Scientist: What is the target?

Colleague: It is ClpS from Pelagibacterium, an adapter protein that delivers substrates to the ATP-dependent Clp protease.

Scientist: The binder is an antibody Fv, and these are the sequences.

Target: MSDTSTKQRTQTKLKTARPKLHKVILINDDYTPREFVVKVLESVFRLAEPQAESIMMTAHQKGAAVIAVYTKEIAETKADEAIELSQQFGFPLMVTTEPEE

Starting design: VH: DVQLQESGPSLVKPSQTLSLTCSVTGDSIKGKLWSWIRKFPGNRLEYMGFVLSKSVTIYNPSLKSRISITRDTSKNQYYLDLNSVTTEDTATYYCANGILLYWGQGTLVTVSA VL: DIVLTQSPATLSVTPGNSVSLSCRASQSISNFLHWYQQKSHESPRLLIKYATQLLSGIPSRFSGSGSGTDFTLSINSVETEDFGMYFCQQVDIDLMTFGGGTKLEIK

The two are predicted to dock like this:
Amino acid sequence: MSDTSTKQRTQTKLKTARPKLHKVILINDDYTPREFVVKVLESVFRLAEPQAESIMMTAHQKGAAVIAVYTKEIAETKADEAIELSQQFGFPLMVTTEPEE
Amino acid sequence: DVQLQESGPSLVKPSQTLSLTCSVTGDSIKGKLWSWIRKFPGNRLEYMGFVLSKSVTIYNPSLKSRISITRDTSKNQYYLDLNSVTTEDTATYYCANGILLYWGQGTLVTVSA
Amino acid sequence: DIVLTQSPATLSVTPGNSVSLSCRASQSISNFLHWYQQKSHESPRLLIKYATQLLSGIPSRFSGSGSGTDFTLSINSVETEDFGMYFCQQVDIDLMTFGGGTKLEIK
Repeated sequence: MSDTSTKQRTQTKLKTARPKLHKVILINDDYTPREFVVKVLESVFRLAEPQAESIMMTAHQKGAAVIAVYTKEIAETKADEAIELSQQFGFPLMVTTEPEE
Repeated sequence: DVQLQESGPSLVKPSQTLSLTCSVTGDSIKGKLWSWIRKFPGNRLEYMGFVLSKSVTIYNPSLKSRISITRDTSKNQYYLDLNSVTTEDTATYYCANGILLYWGQGTLVTVSA
Repeated sequence: DIVLTQSPATLSVTPGNSVSLSCRASQSISNFLHWYQQKSHESPRLLIKYATQLLSGIPSRFSGSGSGTDFTLSINSVETEDFGMYFCQQVDIDLMTFGGGTKLEIK
């Protein structure tokens, strides 16, 4: 895959076969400290501090915020990593995924 | 009960890579944090870093250019590689779980010519 | 970076007396601080997590207090098995810094 290799192919035959992307969504909770949420966003999702803080505040204000968009497998892996990291520190962080669109 | 055991060389020459293995029994390493810590002569502890997955690792900034922590879930082991060692890397090396409740016995690694 | 300063560096005590060990953080760390004991030739042992939570199996003569920048580990009626090193640790994803330790020794 890589490649992009690939190429180029007679491509339009699979226009609807583009990778299905999934949102990773931070759900507000009242127990995980805000500073900790920012650090999870920075470490798992590799976000800069201002962006991580904006996402955390959006989740706080609106109940949820999109963290990032990936292919399904990566989105699920990243959501699991965020939850696992938080659980090891004793916090009930809520992160979910859903299809984009 | 979770048990951790360090293994690897006790003597390493300067400029080489120190490589240690932590073997974990009593639990799967998948989905959990696994740490390396070292204790210098003089009783100072230094947290070296943890691995959660191949894409989520955190390293002590003082070591970031030289350290790698990896894992092999099929062997239930995780690893420390510390490059370009000097005599100042002489320490007792511990593996531990991410909340530092379960520690290995520690293995003394001496760096000398 | 957060610096954890433990004092005193060495504390000599007669068994039966009570002691308090100090850990001060260079900036607020809320309650994200753990306490460890390390006896000679042993691995560190977690005593208290999040400043005040005593782990199961740790004797009740141990207690922790404080938040923000000033933290205390107290040992009521020190026993001979309590001698050794005591470390505080900041609990942070980015870096889990240890304090320099306090050696508790027999007077």

Where is the site?

Colleague: It spans helical stretches from Glu35 to Val44 and Thr77 to Phe89, plus the loop residues Pro33 and Phe91. Target residues have no prefix, while H: and L: mark the heavy and light chains, each numbered sequentially. All the complexes are computer models, so every outcome is a prediction rather than a measurement.

Scientist: What does H:F50W do in CDR-H2?

Colleague: Predicted binding is essentially unchanged. Both rings rest against Leu85, and the larger one finds no new partner. The starting design remains the baseline.

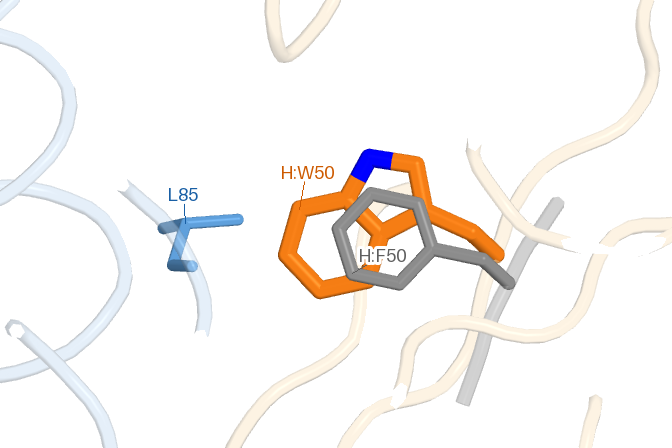
H:F50W beside Leu85, with the old side chain gray, the new one orange and target residues blue. Dashes in these pictures mark polar contacts in a single prediction; the description keeps to bonds found in a majority of the models.

Scientist: And L:D94T, in CDR-L3?

Colleague: It underperforms badly in silico and is dropped. The aspartate lies near Glu42, a like charge, so removing it might seem helpful. Yet the threonine design has no reliable docked position, leaving no contacts to explain the loss.

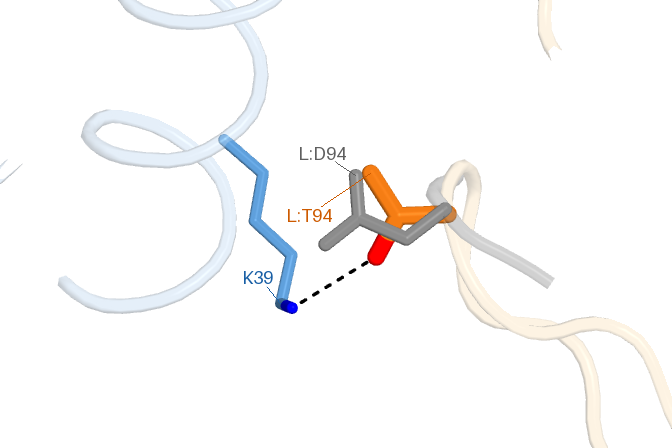
L:D94T with the target's Lys39.

Scientist: How does H:I99M fare in CDR-H3?

Colleague: It is predicted to be tolerated, with no gain, so the baseline stands. Methionine lies against Gln88 just as isoleucine does, suggesting that this contact accepts different nonpolar shapes.

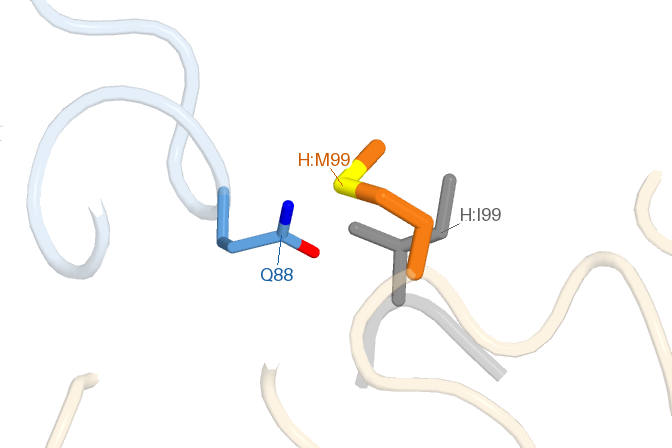
H:I99M next to Gln88.

Scientist: What about H:V56F, in CDR-H2?

Colleague: This design outperforms the start in silico and becomes the baseline. Valine touches Val44 and Glu81, while phenylalanine meets Ser43, Val44 and Leu85. The ring probably covers more of the nonpolar surface where the two helices meet.

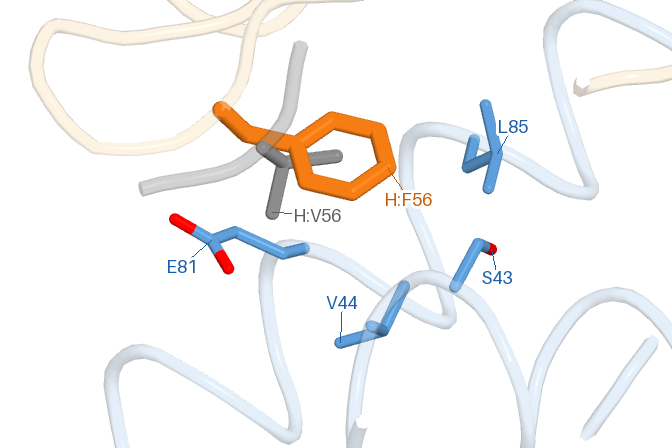
H:V56F among Ser43, Val44, Glu81 and Leu85.

Scientist: What happens with L:I93M in CDR-L3?

Colleague: Predicted binding is sharply reduced, so isoleucine stays. It nestles among Phe36, Lys39, Val40, Leu85 and Phe89. Methionine keeps the others but loses Phe36, and a contact gained between H:Phe56 and Glu81 does not compensate. This largely hydrophobic hollow seems to suit a branched side chain better than a flexible, linear one.

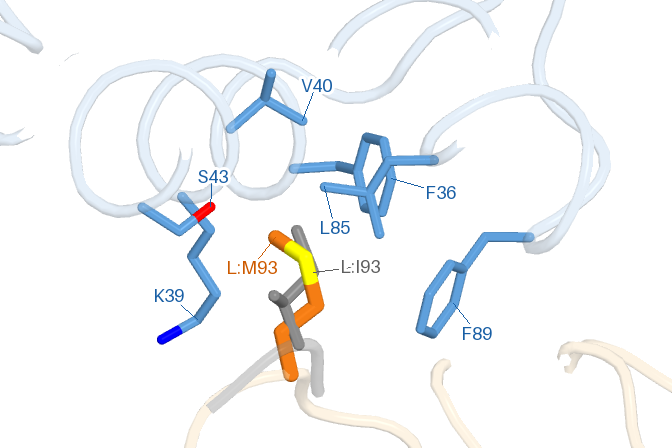
L:I93M with Phe36, Lys39, Val40, Ser43, Leu85 and Phe89.

Scientist: And H:K32Y, in CDR-H1?

Colleague: It underperforms the baseline in silico and is set aside. Lysine and tyrosine both lean on Gln88, so the contacts do not account for the difference.

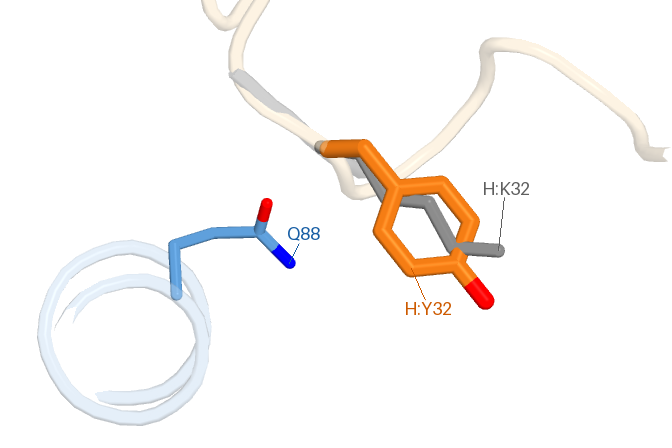
H:K32Y beside Gln88.

Scientist: In the same loop, what does H:W34S do?

Colleague: Predicted binding is improved, making this the new baseline. Neither residue touches the target consistently, but other contacts shift: H:Leu52 gains Glu84 and Leu85, H:Ile99 gains Phe89, and H:Leu33 loses Leu85. Removing the bulky ring may let the heavy-chain loops settle differently against the helix.

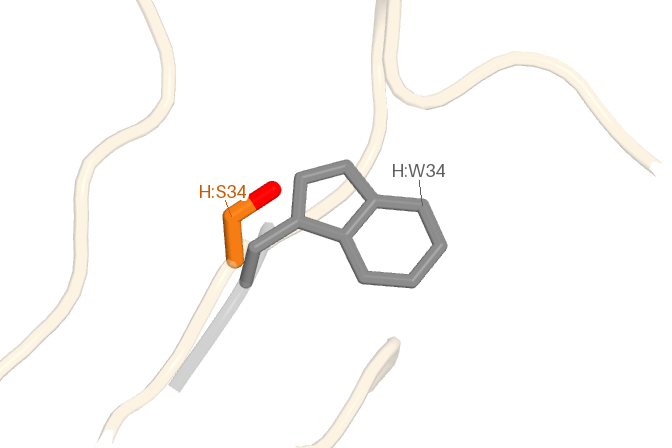
H:W34S, with no target residue near enough to be drawn.

Scientist: How about H:G31S/L:F32I, which changes CDR-H1 and CDR-L1 together?

Colleague: The pair is predicted to be very damaging, and neither is kept. H:Gly31 only grazes Glu84 and Gln88, whereas serine rests on Glu84. L:Phe32 spreads across Pro33, Glu35, Phe36 and Phe91, but isoleucine reaches only Phe91. H:Leu33 also loses a backbone hydrogen bond to Gln88, and H:Leu52 loses Glu84. Giving up the broad ring is a plausible cause, though the two effects cannot be separated.

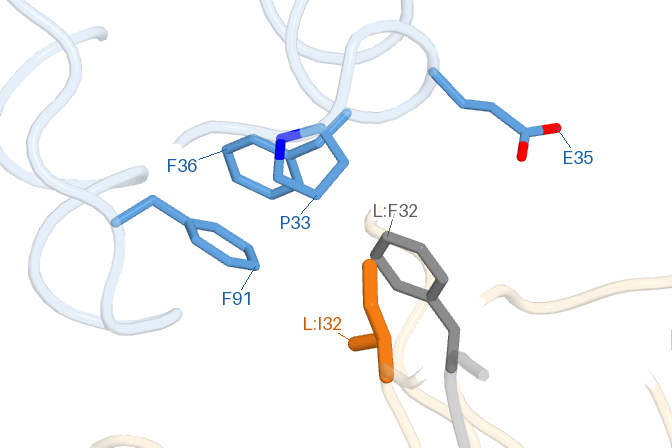
L:F32I with Pro33, Glu35, Phe36 and Phe91.

Scientist: What does H:K32Y do now that H:Ser34 is present?

Colleague: Predicted binding is reduced again, and lysine stays. Tyrosine still touches Gln88, but the backbone hydrogen bond from neighboring H:Leu33 to Gln88 disappears, and L:Asp94 sits near the like charge of Glu42. The ring may disturb the loop, although the earlier tyrosine design shows no such contact changes.

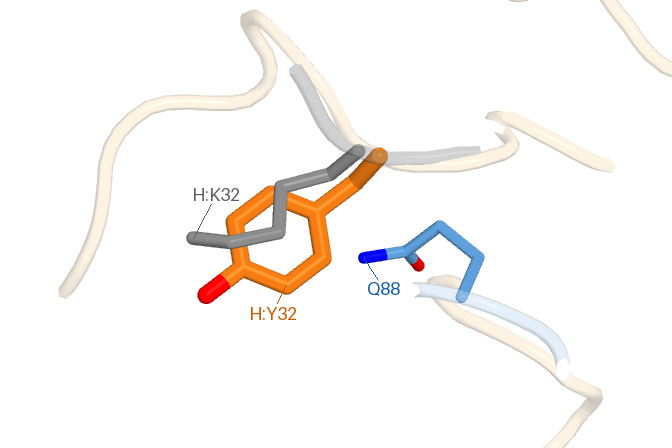
H:K32Y and Gln88 in the design carrying H:Ser34.

Scientist: What comes of H:F56S/L:D94E?

Colleague: It falls far short of the baseline in silico and is discarded. Serine hydrogen-bonds to Glu81 but gives up the ring's packing on Ser43, Val44, Glu81 and Leu85. L:Asp94 forms a salt bridge with Lys39 in this baseline, whereas the longer glutamate lacks it and lies near Glu42. Elsewhere, L:Asp92 gains packing on Lys39 and H:Leu52 loses Glu84. Lost nonpolar cover and a misplaced charge could both contribute.

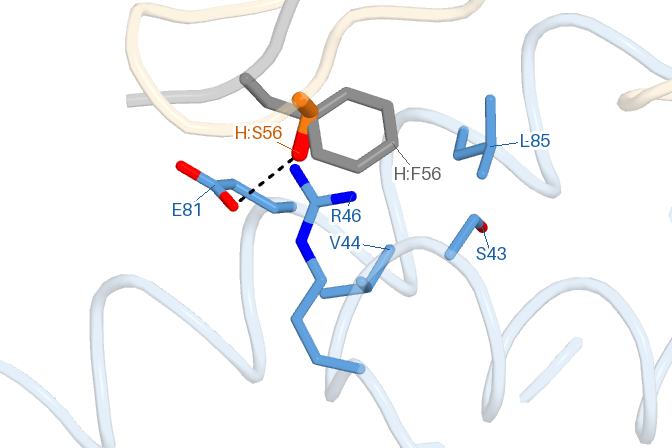
H:F56S with Ser43, Val44, Arg46, Glu81 and Leu85.

Scientist: And H:S55D, in CDR-H2?

Colleague: Predicted binding is greatly reduced, so serine is retained. Its hydroxyl hydrogen-bonds to Glu81, while aspartate hardly reaches that residue. A carboxylate normally cannot donate that bond and probably repels the glutamate too.

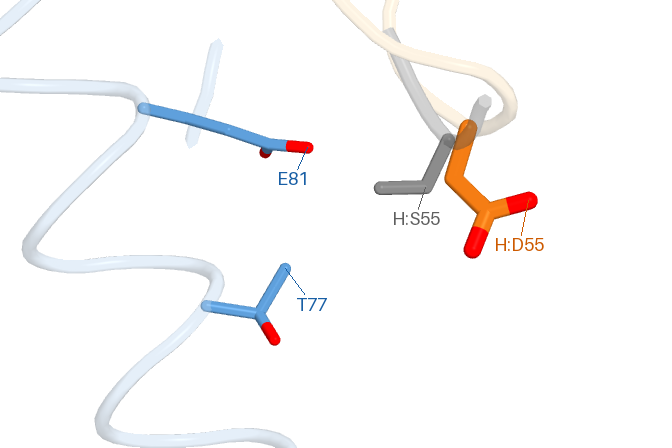
H:S55D near Thr77 and Glu81.

Scientist: How does L:Y50E do in CDR-L2?

Colleague: This replacement is predicted to be damaging and is not adopted. Tyrosine hydrogen-bonds to the backbone of Phe89 and lies against Phe91, but glutamate merely brushes Phe89. H:Phe50 also loses Leu85 and L:Phe32 loses Pro33, though L:Asp92 gains packing on Lys39. This aromatic edge of the site seems to suit a ring bearing a hydrogen-bond donor.

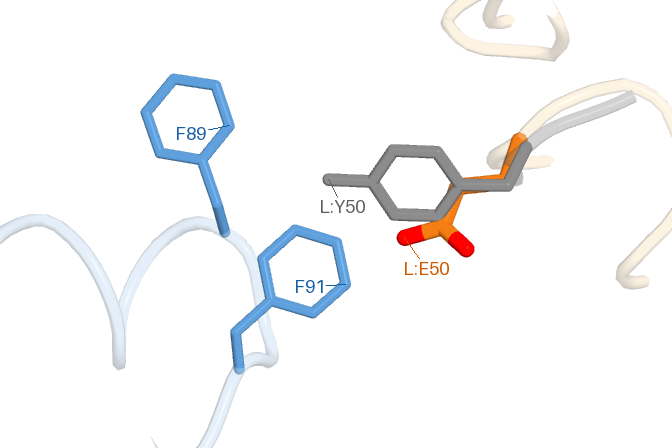
L:Y50E beside Phe89 and Phe91.

Scientist: What about H:G31S/H:F56M?

Colleague: It underperforms severely in silico, and the baseline holds. The glycine's glancing contacts and the phenylalanine's packing across both helices give way to a complex too uncertain to interpret. Both designs containing H:G31S fare badly, but each has another replacement, so serine cannot be singled out.

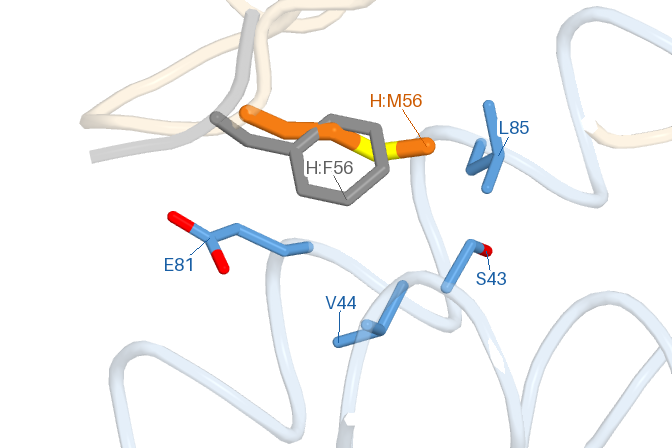
H:F56M laid onto the earlier design's pose, with Ser43, Val44, Glu81 and Leu85.

Scientist: And H:G98N/H:I99L, side by side in CDR-H3?

Colleague: Together they are predicted to be advantageous, and both enter the baseline. Asparagine, like glycine, scarcely touches Gln88. Isoleucine contacts Gln88 and Phe89, while leucine keeps only Phe89. No added contact explains the gain. The loop may adopt a more favorable shape, but neither replacement can take the credit alone.

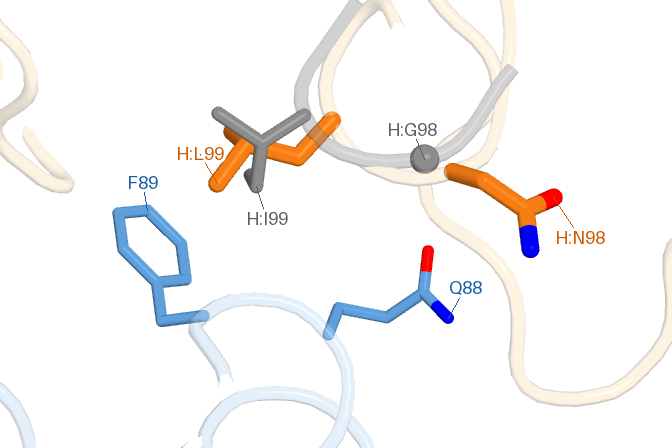
H:G98N/H:I99L with Gln88 and Phe89.

Scientist: What does H:L33Q do in CDR-H1?

Colleague: Predicted binding is reduced, so leucine remains. Glutamine preserves the backbone hydrogen bond and packing with Gln88 but loses Phe89, and the salt bridge between L:Asp94 and Lys39 also goes. A polar amide is probably a poorer neighbor for the Phe89 ring.

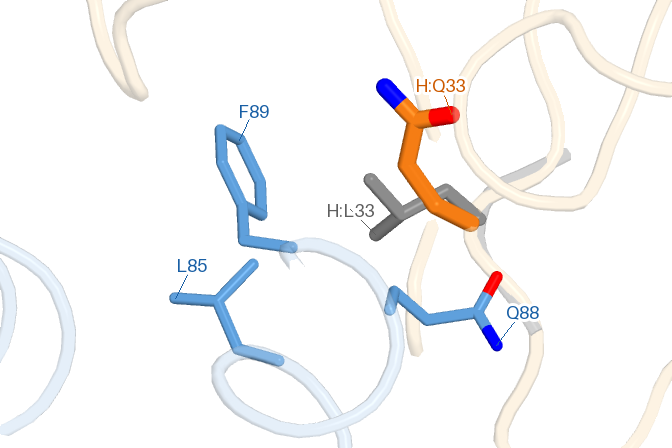
H:L33Q with Leu85, Gln88 and Phe89.

Scientist: Which design is best overall?

Colleague: The one carrying H:W34S/H:V56F/H:G98N/H:I99L, with its light chain unchanged. It far outperforms the start in silico, and its interface is modeled with confidence.

Final design: VH: DVQLQESGPSLVKPSQTLSLTCSVTGDSIKGKLSSWIRKFPGNRLEYMGFVLSKSFTIYNPSLKSRISITRDTSKNQYYLDLNSVTTEDTATYYCANNLLLYWGQGTLVTVSA VL: DIVLTQSPATLSVTPGNSVSLSCRASQSISNFLHWYQQKSHESPRLLIKYATQLLSGIPSRFSGSGSGTDFTLSINSVETEDFGMYFCQQVDIDLMTFGGGTKLEIK

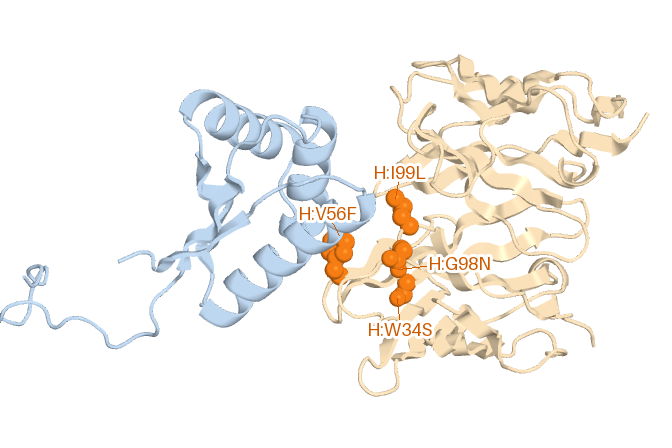
The final complex, with the target pale blue, the binder pale orange and side chains that differ from the start as orange spheres.

Scientist: So what does this target want from a binder?

Colleague: The predictions favor nonpolar cover over Leu85, Phe89 and their neighbors: branched L:Ile93 reaching Phe36, aromatic H:Phe56 spanning Val44 and Leu85, and H:Leu33 against Phe89. Near Phe91 they favor L:Tyr50 and, less certainly, L:Phe32. Around this core, they favor hydroxyls at H:Ser53 and H:Ser55 for Glu81, a backbone hydrogen bond to Gln88, and the short acids L:Asp92 and L:Asp94 for Lys39. Small H:Ser34 and the H:Asn98/H:Leu99 pair appear to help indirectly, while H:Phe50 has room for a larger ring.

They disfavor an acid facing Glu81, tyrosine in place of H:Lys32, threonine in place of L:Asp94, methionine in place of L:Ile93, and polar or charged replacements for the side chains that cover Phe89 and Phe91.